# An antibody Fv against a DUF465 domain-containing protein

## The target and its site

The target is a DUF465 domain-containing protein from an Acidobacteriota bacterium, and the sequence used may represent a single domain.

Target sequence: MAVDTESIEALFPKNGELRELSVEHHKLDERLEELTKRHFLSKPEQVEQTNLKKLKLKIKDRIESIVREHRSDTVASGE

The site spans two helical stretches. One contributes E17, E20, L21, E24, K27, L28 and R31, and the other N51, L52, K54, L55, K58, I59 and R62, so hydrophobic side chains lie among charged ones. The binder is an antibody Fv.

Starting design: VH: EVQLVESGGGLVQPGGSLRLSCAASGFTVSLYAMHWVRQAPGKGLEWVGALWIDGSEYYNSNLKSRFTISRDTSKNTVYLQMNSLRAEDTAVYYCARALGILLPLVFGYWGQGTLVTVSS VL: DIQMTQSPSSLSASVGDRVTITCRASESIGYGLSWYQQKPGKAPKLLIYNAKYLQSGVPSRFSGSGSGTDFTLTISSLQPEDFATYYCKQESLDSSTFGQGTKVEIK

Computed backbone of the complex, before any changes:
Amino acid sequence: MAVDTESIEALFPKNGELRELSVEHHKLDERLEELTKRHFLSKPEQVEQTNLKKLKLKIKDRIESIVREHRSDTVASGE
Amino acid sequence: EVQLVESGGGLVQPGGSLRLSCAASGFTVSLYAMHWVRQAPGKGLEWVGALWIDGSEYYNSNLKSRFTISRDTSKNTVYLQMNSLRAEDTAVYYCARALGILLPLVFGYWGQGTLVTVSS
Amino acid sequence: DIQMTQSPSSLSASVGDRVTITCRASESIGYGLSWYQQKPGKAPKLLIYNAKYLQSGVPSRFSGSGSGTDFTLTISSLQPEDFATYYCKQESLDSSTFGQGTKVEIK
Repeated sequence: MAVDTESIEALFPKNGELRELSVEHHKLDERLEELTKRHFLSKPEQVEQTNLKKLKLKIKDRIESIVREHRSDTVASGE
Repeated sequence: EVQLVESGGGLVQPGGSLRLSCAASGFTVSLYAMHWVRQAPGKGLEWVGALWIDGSEYYNSNLKSRFTISRDTSKNTVYLQMNSLRAEDTAVYYCARALGILLPLVFGYWGQGTLVTVSS
Repeated sequence: DIQMTQSPSSLSASVGDRVTITCRASESIGYGLSWYQQKPGKAPKLLIYNAKYLQSGVPSRFSGSGSGTDFTLTISSLQPEDFATYYCKQESLDSSTFGQGTKVEIK
């Protein structure tokens, strides 16, 4: 894979949105892990789990979009 | 850096309409809950309404029939449409962003506000 | 709706004083309370969220405490830049989310 955790973190000084989204993605992962450990989820917790999974995907899509934009800018600048 | 800039305020006659804009930079507006808060001269803060990540709209019950919140994700901008304006709607209107995606009700970032004056 | 009541409405204090502002909710809101500071002509600024967590960049002389219905904002040693109006806010979608404010003035 052309983009990994180290490649994303290398862009943190250059992109505050990327840095913020990476932090938020980690927070969503922690909450999802907490819910996954339970033997039983209430109906509100089942809704929360589903919503967090959708949000995690949206954040991941936005992160990948930012990374692709930086890679395109770098190639266009002649790096 | 997160930045919010309100615009569109001004003088309007009673019964008139006005649309306020909140131009956002440094984040994607559709990933955070967005809020409008107003403050009449010399008075306290009053929550106007919110637009949730899923597009749900919530309003102060006294204002919901006259005010509508929307967003345009292609412009990274949130709007407040105000109709049937009254003198008591005179206020500075602030746009606020949630502190985090999981903290939609904590107003972490604020614009500088735009003044709406409703007067004959 | 849950009503938020701040006290006092205003107070006068000197630099170096310990200042305490209280906020009461008409029903329990758990830890769901934020504190905001506003200086004249400026936008509000978040100080404290979830009753006790200090927002990044806020001086450590600010602290929050309480849960349920009774909450306190404390400034341990008042500084000249702390003269402002302070608002509590329940972390909800109720129409009456903000307290009425507490103005802290120089004595």

H: and L: mark the binder's heavy and light chains, numbered sequentially rather than by an antibody scheme, and unprefixed residues belong to the target. All structures and changes in binding are computational predictions, not measurements. Each step modifies the working design, the best so far, and is compared with it.

## The heavy-chain loops

Step 1, H:L31I, ranks worse. The original leucine in CDR-H1 rests against R62, whereas the isoleucine variant cannot be placed reliably on the target. The two are isomers, so branching next to the backbone may be the difficulty.

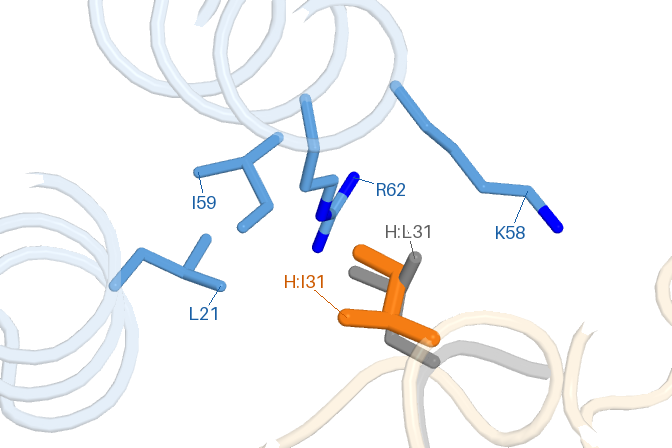
H:L31I near target L21, K58, I59 and R62, with the old side chain gray, the new one orange and target residues blue. In every panel, a dashed line is a polar contact in that particular model; some don't hold up in repeat predictions, and the text doesn't count them.

With H:Y32F, step 2 is expected to give a stronger binder. Tyrosine both lies against E20 and hydrogen-bonds to it. Phenylalanine gives up the bond but keeps the packing, and neighbouring H:L31 now reaches L21. The ring appears to matter more than the hydroxyl, whose loss may let the loop settle closer. This becomes the working design.

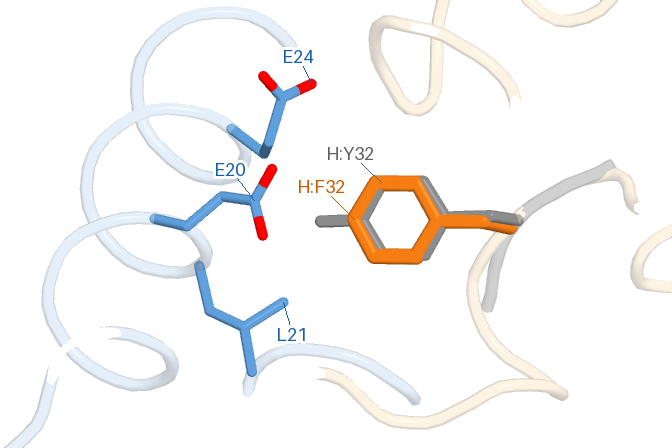
H:Y32F beside target E20, L21 and E24.

The CDR-H2 substitution H:D54L ranks worse in step 3. Neither aspartate nor leucine holds a lasting contact with the target, and the Fv adopts a different pose. The contacts do not explain the decline.

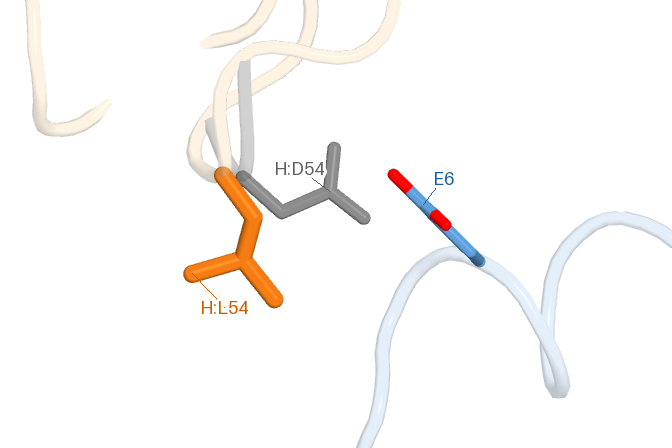
H:D54L and target E6, with the old binder laid onto the new pose.

Step 4 introduces H:I101Y, and a much weaker binder is expected. This CDR-H3 isoleucine sits against E24, L55 and I59 while its backbone hydrogen-bonds to E24, bridging both helical stretches. Tyrosine yields no dependable pose, plausibly because its ring is too large for the space.

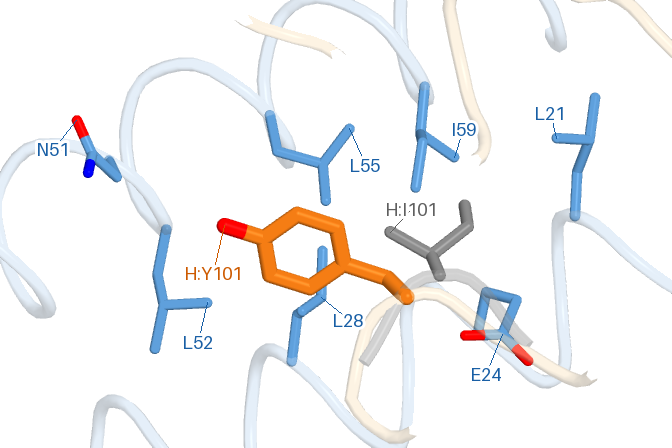
H:I101Y among target L21, E24, L28, L55 and I59.

The pair H:F32N/H:R97H ranks far worse in step 5. It removes both the ring lying on E20 and the CDR-H3 arginine that forms a salt bridge with it, and the pose becomes uncertain. Asparagine offers little packing surface, and histidine is short and mostly uncharged, so either could be responsible.

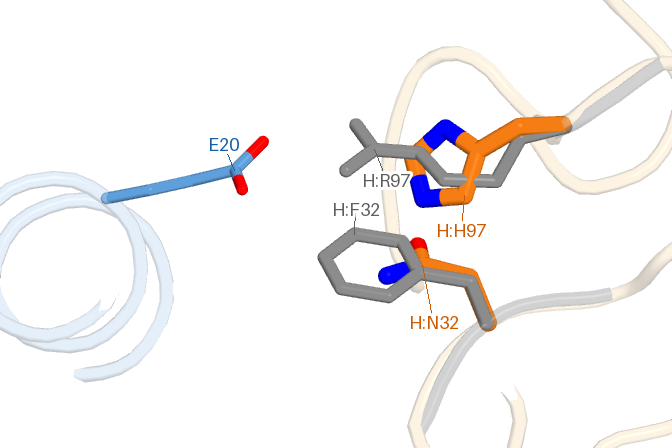
H:F32N/H:R97H near target E20, with the variant laid onto the earlier design's pose.

Step 6 combines H:D54L/H:I101V/L:L93S and is expected to be a stronger binder. H:L54 now lies against N51, K54 and K58, where the lysines' aliphatic stems can suit a leucine. H:V101 keeps the isoleucine's contacts and adds L28. Elsewhere H:F32 gains L21 and H:L102 gains L52, while light-chain position 93, in CDR-L3, stays unengaged.

Since H:D54L alone ranks worse, its effect evidently depends on its companions. The smaller valine may seat the loops differently, but its contribution is not isolated. All three substitutions enter the working design.

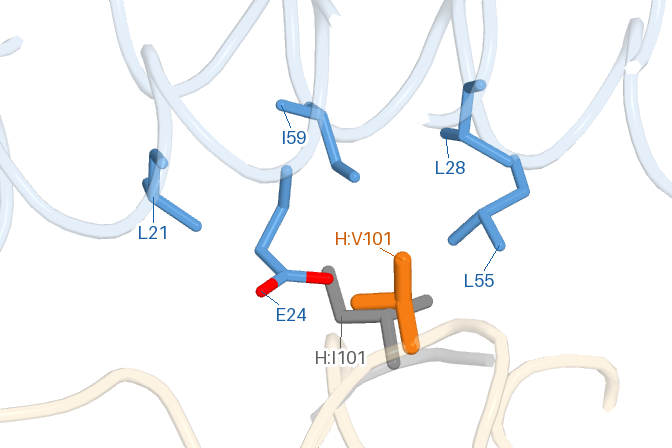
H:I101V among target L21, E24, L28, L55 and I59.

## CDR-H1 and the neighbouring loops

A much weaker binder is expected from H:L31Q in step 7. Leucine by now nestles against L21, K58 and R62, whereas glutamine makes no persistent contact and the pose changes. A polar amide probably suits this patch of leucine and charged residues' hydrocarbon stems poorly.

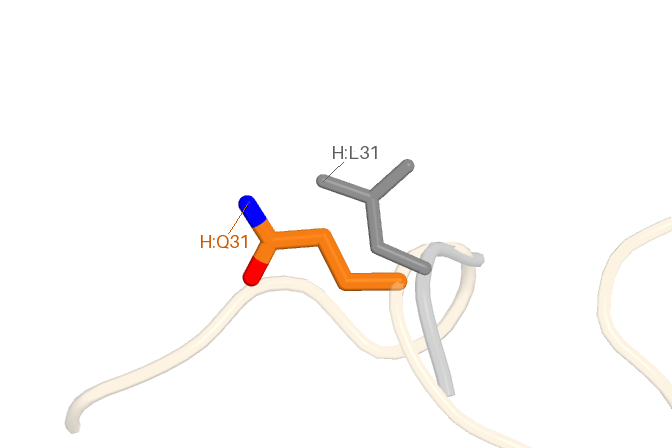
H:L31Q with the old binder laid onto the new pose, and no target residue close enough to be drawn.

Step 8, H:S56D/H:L105N, ranks better. Neither position, in CDR-H2 and CDR-H3 respectively, engages the target steadily before or after, and H:L102 loses its contact with L52. The contacts leave the gain unexplained, though effects on loop shape or overall charge are possible. Both substitutions are carried forward.

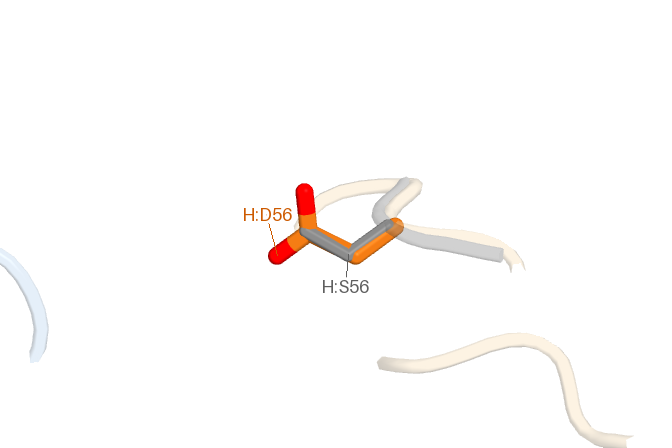
H:S56D, with no target residue close enough to be drawn.

In step 9, H:I53L/H:V101E ranks far worse. Both original residues pack against L55, and the variant has no reliable placement. Glutamate at H:101 would put a charge among L28, L55 and I59 and beside the like-charged E24. That is the likelier cause, although the CDR-H2 substitution may contribute.

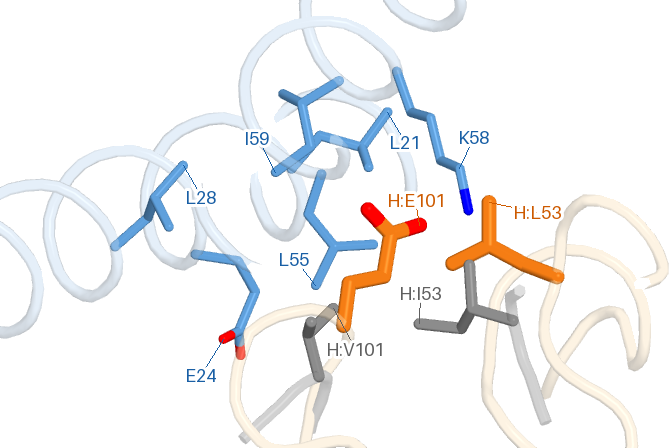
H:I53L/H:V101E near target E24, L28, L55, K58 and I59.

Step 10, H:L31M/H:F32M/H:R97I, is expected to be a much weaker binder. H:M31 preserves leucine's contacts and adds I59. However, H:M32 leaves E20 and L21 and only grazes E24, H:I97 cannot form the salt bridge, and H:R71 comes close to the similarly positive K58. The losses around E20 seem more telling than the change at H:31.

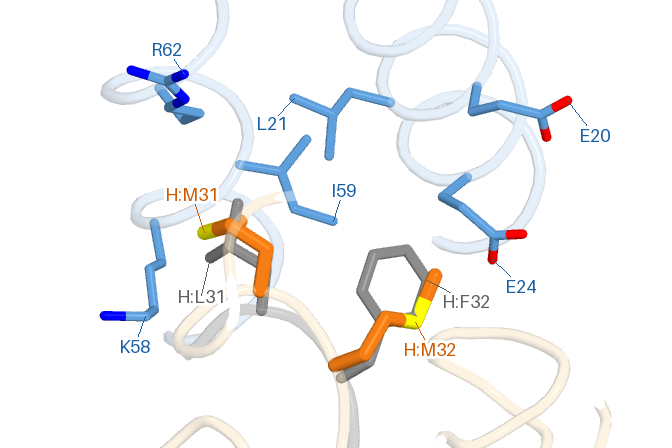
H:L31M/H:F32M near target E20, L21, E24, K58, I59 and R62.

H:F27L/H:F32I, in step 11, ranks far worse. Where H:F27 only brushes E17 and E20, leucine packs against E20 and L21, but H:I32 disengages. H:T28 also loses hydrogen bonds to E17 and R62, and H:L31 loses L21. Replacing both rings apparently rearranges CDR-H1 at a cost the new packing does not repay.

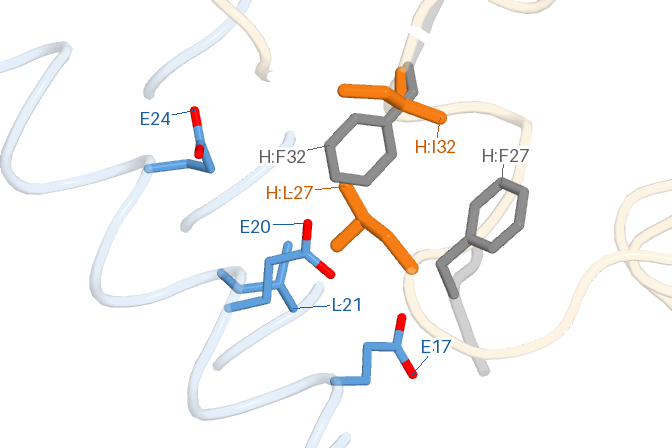
H:F27L/H:F32I near target E17, E20, L21 and E24.

For H:L31G, step 12, the expectation is a weaker binder. Glycine has no side chain to cover L21, K58 and R62, and those contacts disappear. Together with the isoleucine and glutamine results, this suggests that the position needs a hydrophobic side chain of suitable reach and shape.

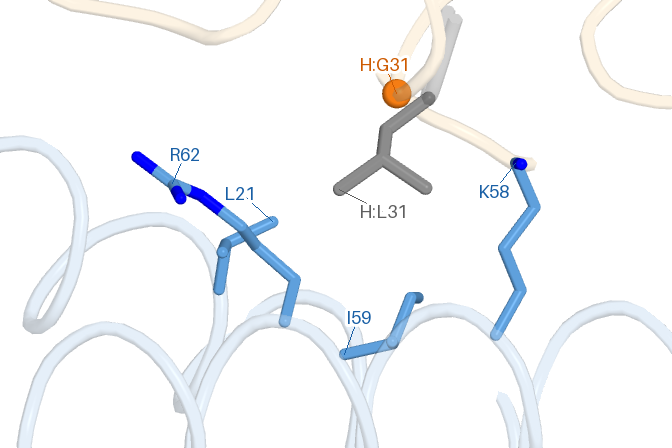
H:L31G near target L21, K58, I59 and R62.

## The CDR3 loops and the acidic edge

Step 13, L:E91D, ranks about the same, leaving the working design unchanged. The substitution shortens a CDR-L3 side chain while keeping its charge, and neither version makes sustained contact with the target.

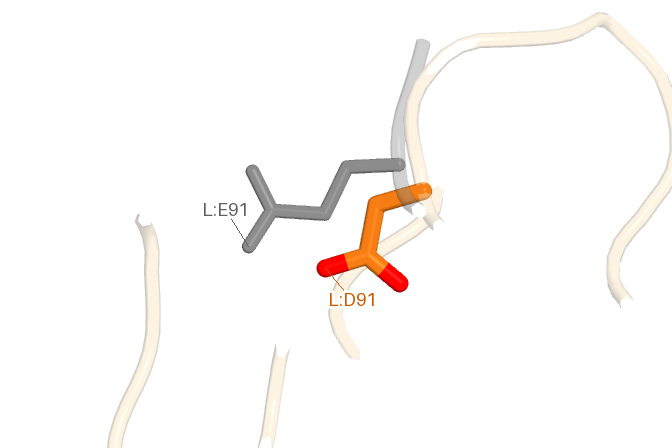
L:E91D, with no target residue close enough to be drawn.

H:G100R likewise leaves the ranking essentially level in step 14 and is not retained. Glycine hardly meets E24, whereas arginine packs against E24 and K27 and forms a salt bridge with E24. It also brings positive charge near K27, and H:L102 loses its contact with that lysine. The gains and costs plausibly cancel.

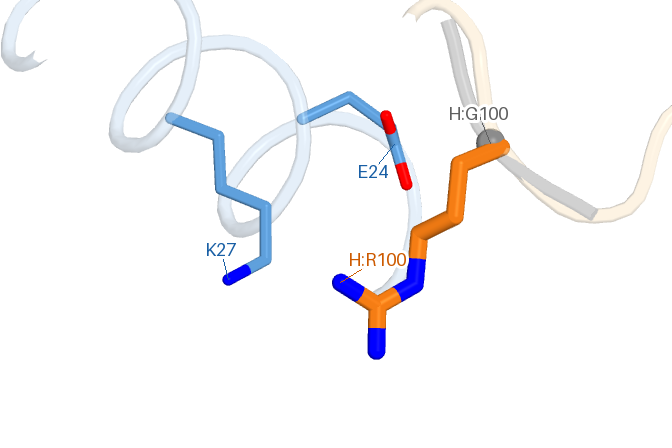
H:G100R beside target E24 and K27.

Step 15, H:F27G/H:T28R/H:R97S, is expected to be a much weaker binder. It removes the ring near E17 and E20, the threonine that hydrogen-bonds to E17 and R62, and the salt bridge to E20. No trustworthy pose emerges. The new arginine might also be repelled by R62, but the individual effects cannot be separated.

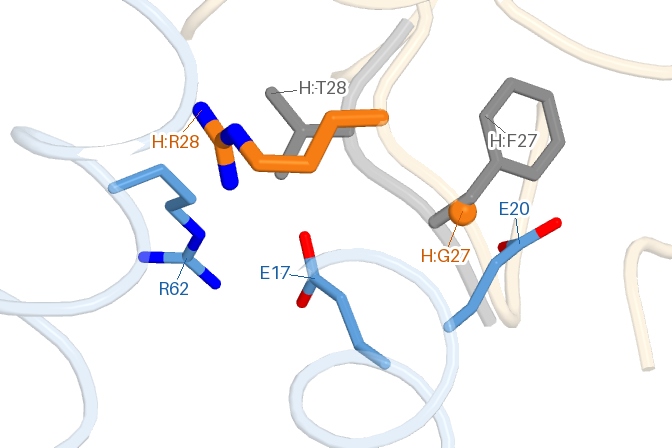
H:F27G/H:T28R near target E17, E20 and R62, with the variant laid onto the earlier design's pose.

## The interface as a whole

The best design is that of step 8, carrying H:Y32F/H:D54L/H:S56D/H:I101V/H:L105N/L:L93S. It ranks far better than the start, and its predicted interface is of moderate confidence.

Final design: VH: EVQLVESGGGLVQPGGSLRLSCAASGFTVSLFAMHWVRQAPGKGLEWVGALWILGDEYYNSNLKSRFTISRDTSKNTVYLQMNSLRAEDTAVYYCARALGVLLPNVFGYWGQGTLVTVSS VL: DIQMTQSPSSLSASVGDRVTITCRASESIGYGLSWYQQKPGKAPKLLIYNAKYLQSGVPSRFSGSGSGTDFTLTISSLQPEDFATYYCKQESSDSSTFGQGTKVEIK

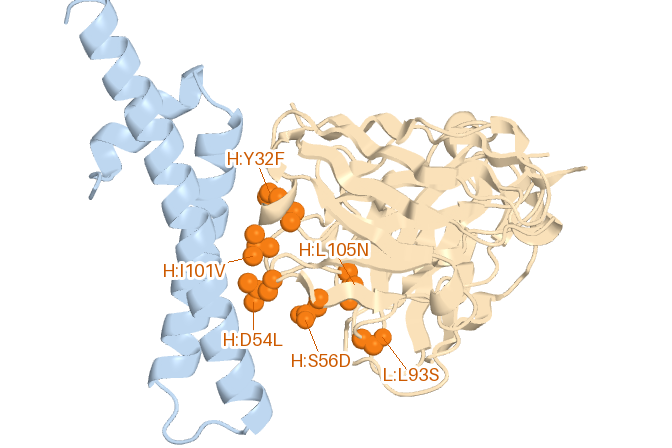
The final complex, with the target pale blue, the binder pale orange and side chains that differ from the start shown as orange spheres.

The predictions favor a heavy-chain interface with a hydrophobic centre. H:101 suits a compact aliphatic residue such as valine, set against L28, L55 and I59 with its backbone bonded to E24. Around it, H:I53 covers L55, H:L102 covers K27 and L28, and H:L54 lies along N51, K54, L55 and K58, though this last leucine is favored only in combination.

In CDR-H1, the predictions prefer leucine at H:31 against L21, K58 and R62, and phenylalanine at H:32 against E20 and L21. Polar anchoring comes from H:T28, bonded to E17 and R62, and H:R97, paired with E20. Every variant replacing that arginine ranks far worse, although each carries other substitutions too.

The changes to avoid are isoleucine, glutamine or glycine at H:31, tyrosine at H:101 and, on evidence from combined substitutions, a negative charge at H:101 or loss of the ring at H:32. An extra salt bridge to E24 brings no predicted benefit when it also places positive charge beside K27.